Client: The target is a bacterial YlxR domain-containing protein: MTERRCIGCWQVKDRENLIKITAEHEHKNIVINPDSKTFGRAAYLCYNKSCIESAFKKGKLGKHLKANLPNELKGQLLDELRNS

The starting nanobody, numbered sequentially along its chain, is: EVQLVESGGGVVQPGGSLRLSCAASGFTVSKVDMYWYRQAAGIERELIASILGDGDTYYVDSVKGRFTISRDNSENTMYLQMNSLRAEDTGLYYCARDKYEVDDENYDDGDVNYYWGQGTLVTVSS

Computed backbone of the complex, before any changes:
Amino acid sequence: MTERRCIGCWQVKDRENLIKITAEHEHKNIVINPDSKTFGRAAYLCYNKSCIESAFKKGKLGKHLKANLPNELKGQLLDELRNS
Amino acid sequence: EVQLVESGGGVVQPGGSLRLSCAASGFTVSKVDMYWYRQAAGIERELIASILGDGDTYYVDSVKGRFTISRDNSENTMYLQMNSLRAEDTGLYYCARDKYEVDDENYDDGDVNYYWGQGTLVTVSS
């Protein structure tokens, strides 16, 4: 069983219960829940609004991914809550 | 080889202060994200504070305003200043280093396979 830490609440959860966000190595495109062939820096978030909001405070998510976050990203992450 | 050695634990009264140290070897403390965890008896380790490679700090709500994480790059040491200690702060305190250096191209921010120290015991008792 693989565990990861949520960047929002800093709690350790089963990986399968977390949103994965990856900044692709070559073009720094941000991919939500990528397939296994997406390489780059990754961070994880719980499927809840509070953790998603926390990840954007002080630019925390962008710092950890070393990437500029598109303006649409928070909305896209909140959309993941409806699909879980 | 990566090593982390905690010190500074002890017995202190409620309201008291302690300063924990985490002496690092085999890596440079400013090139990794580092953490303090604590573990009370019968409970899983819990994150309490972090200091990122760039110096930014984060705290869980239960310690915010009472604990301060810092580091001294010339001593290659991370610290935890604990003020206004409470009985619920009693536990074994661990320092930890992220598996990946901050510049690693395959950085996985959530990977919890950290390098761990041995722990230093803090007892808050009247």
């Amino acid at each position: 069983m693989t565990e990861r830490r949520c960047i929002g609440c800093w709690q350790v959860k089963d990986r399968e219960n977390l949103i994965k966000i990856t900044a692709e190595h070559e073009h720094k495109n941000i991919v939500i829940n990528p397939d296994s062939k997406t390489f780059g820096r990754a961070a994880y978030l719980c499927y809840n609004k509070s953790c998603i909001e926390s990840a954007f405070k002080k630019g925390k998510l962008g710092k950890h991914l070393k990437a500029n976050l598109p303006n649409e990203l928070k909305g896209q992450l909140l959309d993941e809550l409806r699909n879980s | 080889e990566v090593q982390l050695v905690e010190s500074g634990g002890g017995v202190v009264q409620p309201g008291g202060s302690l300063r924990l140290s985490c002496a690092a070897s085999g890596f440079t403390v400013s090139k990794v994200d580092m953490y303090w965890y604590r573990q009370a008896a019968g409970i899983e380790r819990e994150l309490i504070a972090s200091i990122l490679g760039d110096g930014d700090t984060y705290y869980v709500d239960s310690v915010k305003g009472r604990f301060t994480i810092s580091r001294d790059n010339s001593e290659n040491t991370m610290y935890l200043q604990m003020n206004s200690l409470r009985a619920e702060d009693t536990g074994l305190y661990y320092c930890a280093r992220d598996k990946y250096e901050v510049d690693d191209e395959n950085y996985d921010d959530g990977d919890v396979n950290y390098y761990w120290g041995q722990g230093t015991l803090v007892t808050v008792s009247s």

Consultant: All the structures and binding outcomes here are computational predictions, not measured results.

Client: What happens with K99P and D109P in the binder's CDR3?

Consultant: This mutant ranks lower, so the starting sequence remains the working design. Each mutation trades a charged residue for proline, which restricts the backbone. Neither sequence can be placed reliably on the target, so contacts cannot explain the difference.

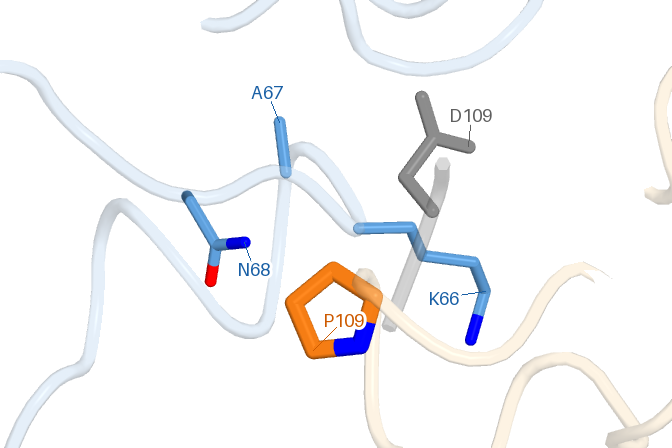
D109P near target K66, A67 and N68, with the old binder laid onto the new pose; the old side chain is gray, the new one orange and target residues blue. These views use one predicted model apiece and draw its polar contacts as dashes; the discussion ignores those that don't recur across predictions.

Client: And D33N with Y35N, in CDR1?

Consultant: That pair is predicted to bind far more tightly and gives the new working design. A defined complex emerges, in which binder N35 hydrogen-bonds to target R5 and binder N33 just grazes it. Replacing a bulky ring with a small amide may let the surfaces meet, though the loss of charge at 33 could also matter.

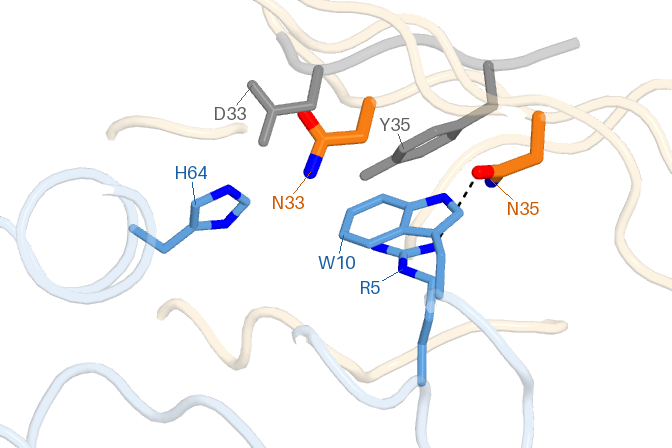
Y35N and D33N with target R5, W10 and H64.

Client: What about S50Y in CDR2, with D109P and Y114L in CDR3?

Consultant: Predicted binding is improved, and all three are carried forward. Binder Y50 lies against target W10, without serine's hydrogen bond. P109 keeps a backbone hydrogen bond to target R5 and rests against I7 and H64, giving up aspartate's hydrogen bonds with A42 and H64. L114 meets target R5, where tyrosine has no steady contact. Elsewhere, binder Y37 and Y107 gain hydrogen bonds to target R5 and H64, respectively. A better nonpolar fit may contribute, but no single mutation can take the credit.

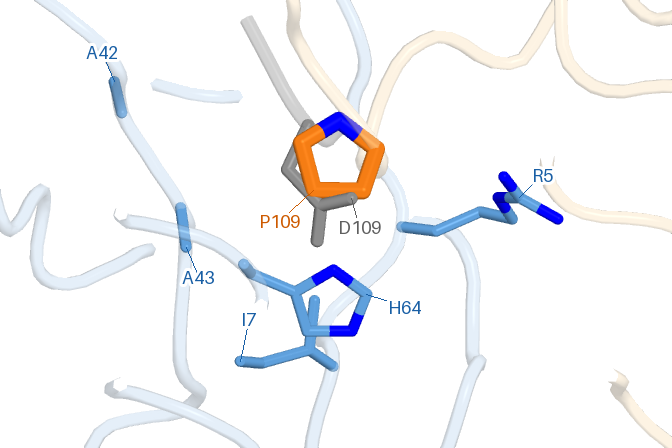
D109P with target R5, I7, A42, A43 and H64.

Client: How do V102Y, Y107W and D108P fare in CDR3?

Consultant: They are strongly disfavored by the calculation. In the working design, V102 makes a backbone hydrogen bond to target R41, Y107 lies against target R41 and H64 and hydrogen-bonds to the latter, and D108 forms a salt bridge with target R4. The mutant has no dependable placement, perhaps because larger rings and a lost charge disrupt the loop's fit.

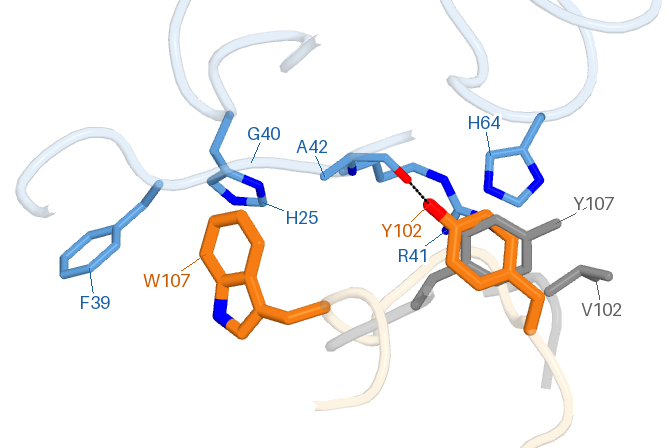
Y107W and V102Y with target H25, F39, R41 and H64.

Client: Suppose the binder gets N35D, D98L and D111E.

Consultant: It is much less likely to bind, by the model, and its position becomes uncertain. All three original residues sit by target R5: N35 hydrogen-bonds to it, D98 forms a salt bridge, and D111 brushes it. Leucine cannot pair with arginine's charge, a plausible cost that the new acid at 35 may not offset.

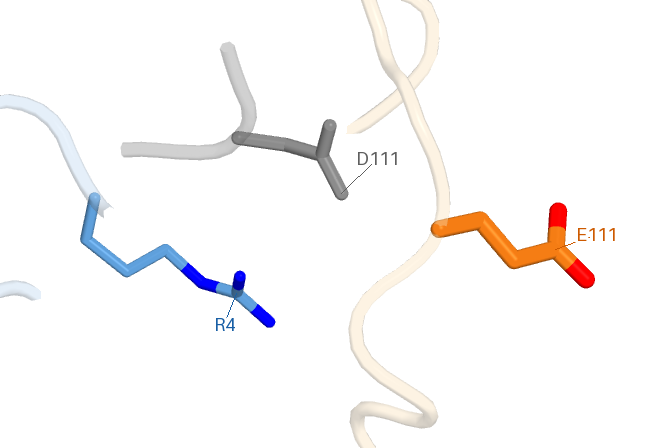
D111E near target R4, with the mutant laid onto the earlier pose.

Client: What do E105D, N106D and V112P do in CDR3?

Consultant: This mutant ranks higher and becomes the working design. Binder P112 sits against target E3 and V12, where valine meets R4 and V12. Position 105 trades a faint contact with target H25 for one with R41, and 106 has no steady partner either way.

The binder also shifts. Its N35 switches from target R5 to W10, its L52 settles against W10, and its Y50 gains a hydrogen bond to target K60, while its Y37 loses the bond to R5. A stiffer loop or extra negative charge near a basic surface could be responsible.

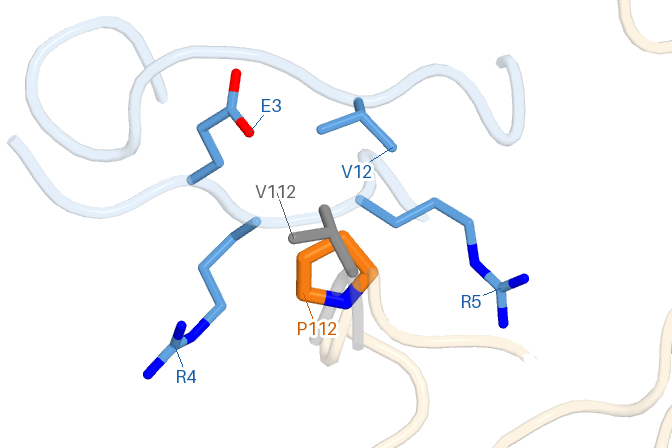
V112P with target E3, R4, R5 and V12.

Client: And Y50S together with P112L?

Consultant: Predicted binding is greatly reduced. Binder S50 touches and hydrogen-bonds to target W10 but lacks tyrosine's bond to K60. L112 keeps the contacts with target E3 and V12 and adds R4. However, the binder moves, and its N35 and L47 lose hold of W10. The original pair may help set the overall orientation.

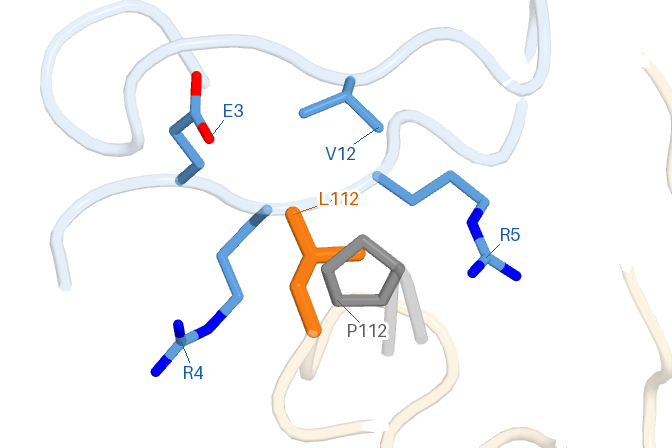
P112L with target E3, R4, R5 and V12.

Client: What about Y58D in CDR2 with V102Y in CDR3?

Consultant: The mutant ranks far lower, with no clear binding arrangement. Binder Y58 lies along target K58 and K60 and hydrogen-bonds to the backbone of K57, while binder V102 now bonds through its backbone to target K66. Aspartate complements lysine's charge but offers little surface for its hydrocarbon stem. That may matter, as may the added bulk at 102.

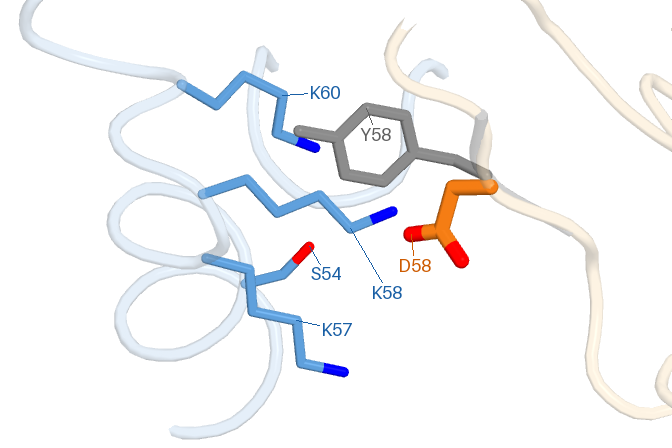
Y58D near target S54, K57, K58 and K60, overlaid on the earlier pose.

Client: How does CDR3 take V102I, G110F and P112L?

Consultant: This mutant is predicted to bind far more weakly, and no reliable complex appears. In the working design, G110 makes a backbone-to-backbone hydrogen bond with target R5. Such a close approach probably leaves little room for phenylalanine, although the other mutations could disturb the contacts with target K66, E3 and V12.

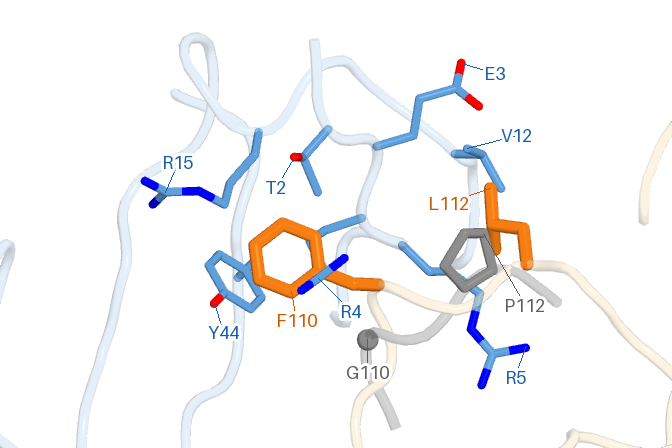
G110F and P112L near target E3, R4, R5 and V12, overlaid on the earlier pose.

Client: What comes of D54N, Y58R and D98P?

Consultant: The calculation strongly disfavors them and settles on no placement. Binder D54 and D98 form salt bridges with target K63 and R5, respectively, and both charges are removed. Arginine at 58 also brings a positive charge to where tyrosine lies among target lysines. Poorer charge matching is a reasonable inference.

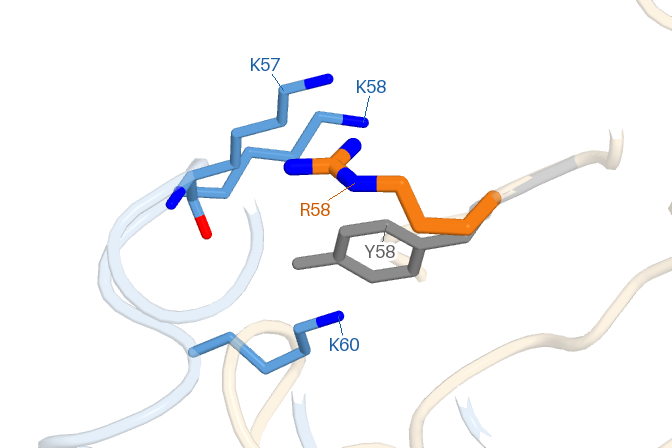
Y58R near target K57, K58 and K60, overlaid on the earlier pose.

Client: And N35E, Y58Q and G110E?

Consultant: Binding is much less likely, by the model, and the new contacts are unresolved. The mutations replace the amide bonded to target W10, the ring against target K58 and K60, and the glycine beside target R5. Added negative charge apparently cannot make up for shape, even on a basic surface.

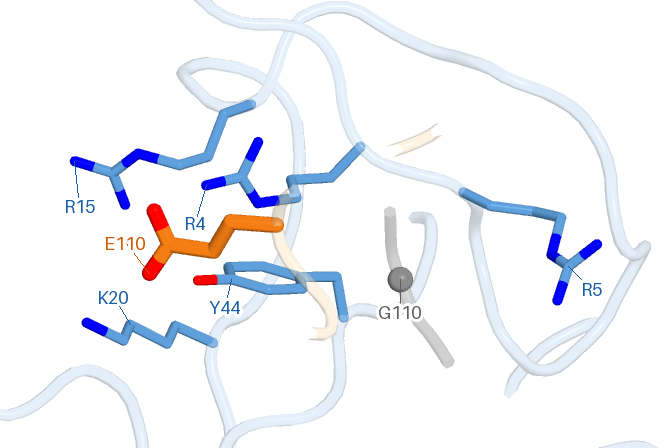
G110E near target R4, R5, R15, K20 and Y44, overlaid on the earlier pose.

Client: What if Y50S and P109D restore those starting residues?

Consultant: That mutant ranks far lower. Binder S50 hydrogen-bonds to target W10 instead of K60, and binder D109 bonds with target A42 and H64 instead of R5. The binder shifts, losing its N35 bond to W10 and its D56 and T57 contacts with target K58. New hydrogen bonds at the mutated sites can evidently come with losses elsewhere.

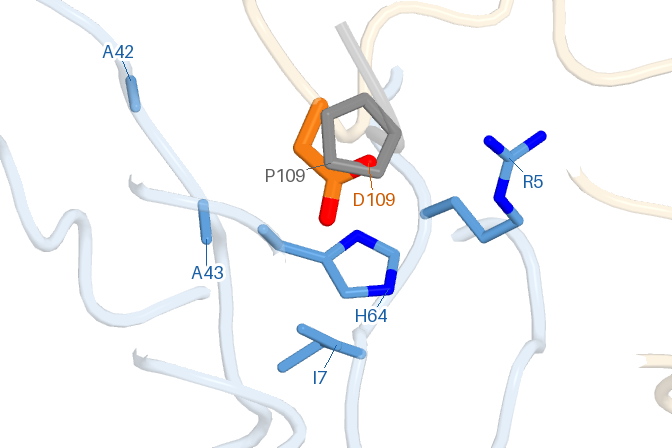
P109D with target R5, I7, A42, A43 and H64.

Client: And N35Y along with Y50S and P109D?

Consultant: Predicted binding is again sharply reduced from the working design, this time without a trustworthy placement. Binder N35 and Y50 both engage target W10, and binder P109 rests on target H64. A large ring at 35 may crowd W10, consistent with the earlier gain when Y35N accompanies D33N.

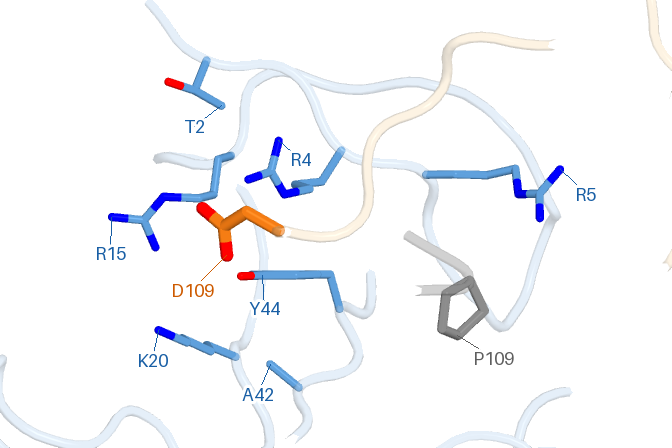
P109D near target R4, R5, A42 and Y44, overlaid on the earlier pose.

Client: How about Y58T, D104L and Y107W?

Consultant: They are heavily disfavored by the calculation, which leaves the complex undefined. Binder D104 only skims the target, but both tyrosines are well engaged. Y107 lies against target H64 and K66, hydrogen-bonds to H64 and bonds through its backbone to R41. Tryptophan may fit that spot poorly, and threonine at 58 probably covers less of the target lysines.

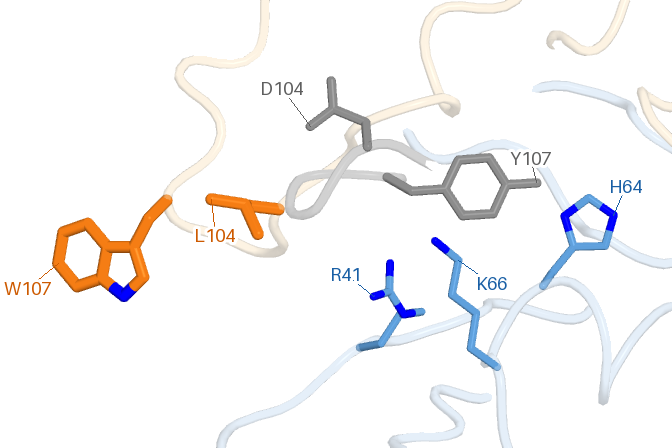
Y107W and D104L near target R41, H64 and K66, overlaid on the earlier pose.

Client: What is the effect of V102D with P112H?

Consultant: The mutant is predicted to bind much more weakly and cannot be positioned with confidence. Binder V102 bonds to target K66 through its backbone, so that contact does not explain a side-chain preference. Histidine at 112 removes the compact, rigid ring against target E3 and V12, possibly loosening the loop.

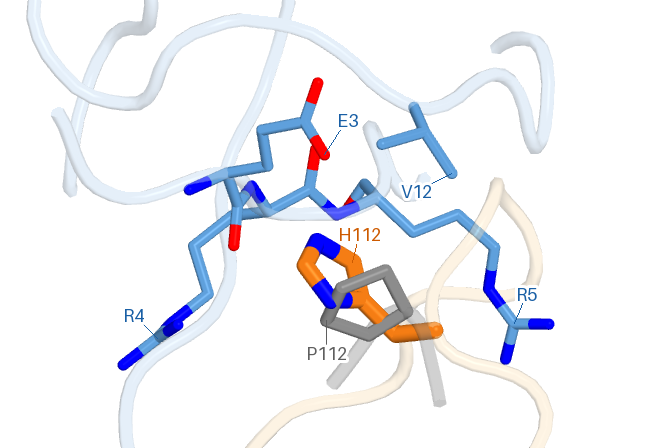
P112H near target E3, R4, R5 and V12, overlaid on the earlier pose.

Client: And L52F in CDR2 with L114I in CDR3?

Consultant: This pair ranks far lower, with no secure placement. Binder L52 nestles against target W10, while binder L114 hardly reaches target R5. Both replacements stay hydrophobic, so shape is the likelier issue: phenylalanine may crowd W10, or isoleucine's branching may alter CDR3.

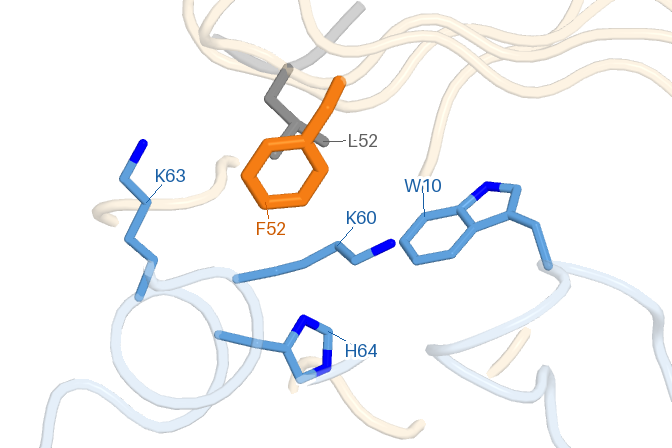
L52F with target W10, K60, K63 and H64.

Client: What about D56W and G110Q?

Consultant: By the model, the mutant is far less likely to bind, and its contacts are uncertain. Binder D56 touches target K58 and forms a salt bridge with K63, which tryptophan cannot do. Glutamine at 110 may also obstruct the backbone's approach to target R5.

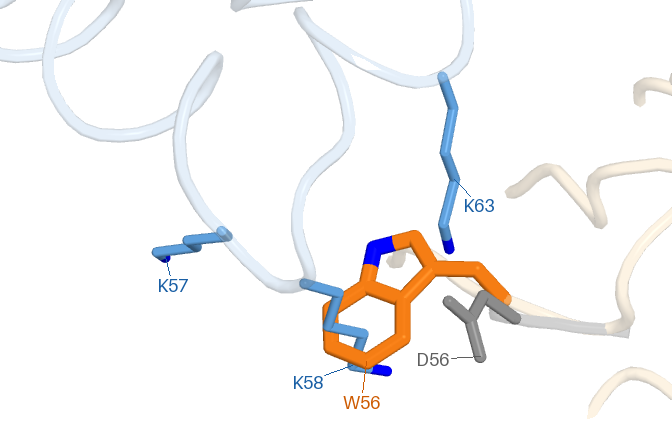
D56W near target K57, K58 and K63, overlaid on the earlier pose.

Client: Suppose G110Q comes with D108Y instead.

Consultant: Predicted binding is greatly reduced here too, and no convincing complex forms. Binder D108 has only glancing contact with target R4 and A42, so suspicion falls on losing the glycine bonded to target R5. Still, position 110 never changes alone in these mutants.

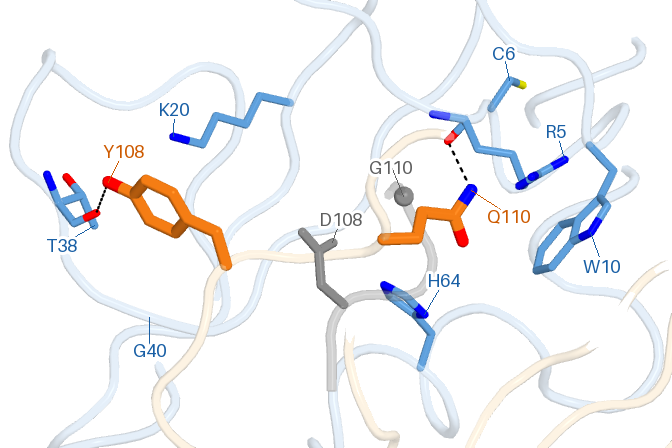
G110Q and D108Y with target R5, W10, K20 and H64.

Client: How do N33T, Y58K and D105Y fare?

Consultant: The calculation strongly disfavors them and gives no firm orientation. Binder N33 lightly touches target W10 and H64, and binder D105 grazes target R41. The likeliest cost is at 58, where a positive side chain replaces the ring lying among target lysines.

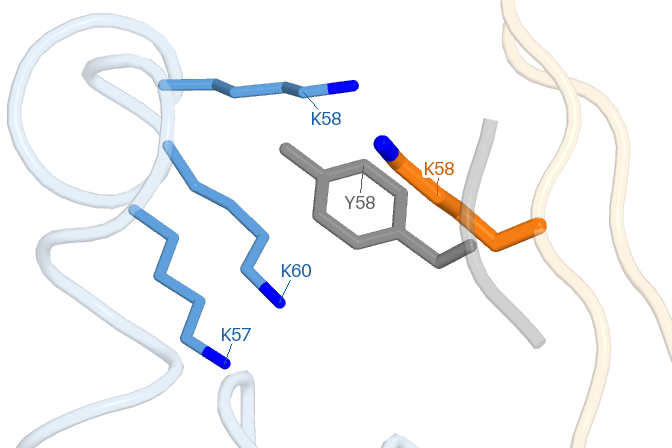
Y58K with target K57, K58 and K60.

Client: Which design ranks highest overall?

Consultant: The working design with D33N, Y35N, S50Y, E105D, N106D, D109P, V112P and Y114L. It is predicted to bind far more tightly than the start, with a confidently modelled interface.

Its sequence is: EVQLVESGGGVVQPGGSLRLSCAASGFTVSKVNMNWYRQAAGIERELIAYILGDGDTYYVDSVKGRFTISRDNSENTMYLQMNSLRAEDTGLYYCARDKYEVDDDDYDPGDPNLYWGQGTLVTVSS

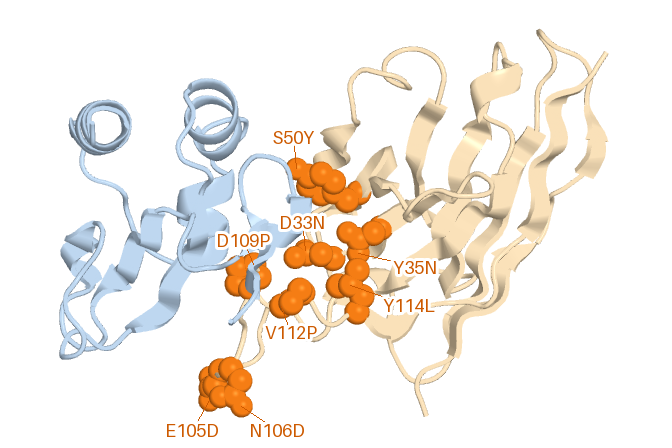
The final complex, with the target pale blue, the binder pale orange and side chains that differ from the start as orange spheres.

Client: So what does this target want from a binder?

Consultant: The predictions favor surrounding target W10 with a small hydrogen-bonding amide, binder N35, and the nonpolar surfaces of binder L47, Y50 and L52. They favor well-placed acids, with binder D54 and D56 pairing with target K63 and binder D98 with target R5. Tyrosine suits sites needing both packing and a hydrogen bond: binder Y58 at target K57, K58 and K60, and binder Y107 at target H64 and K66.

In CDR3, they favor P109 and G110 bonding through the backbone to target R5, with binder P112 against target E3 and V12 and the backbone of binder V102 reaching target K66.

They argue against adding a side chain at 110, removing the salt-bridging acids, replacing the tyrosines at 50, 58 and 107, or enlarging 35, 52 and 102. Because every mutant combines mutations, these preferences for individual positions remain inferences.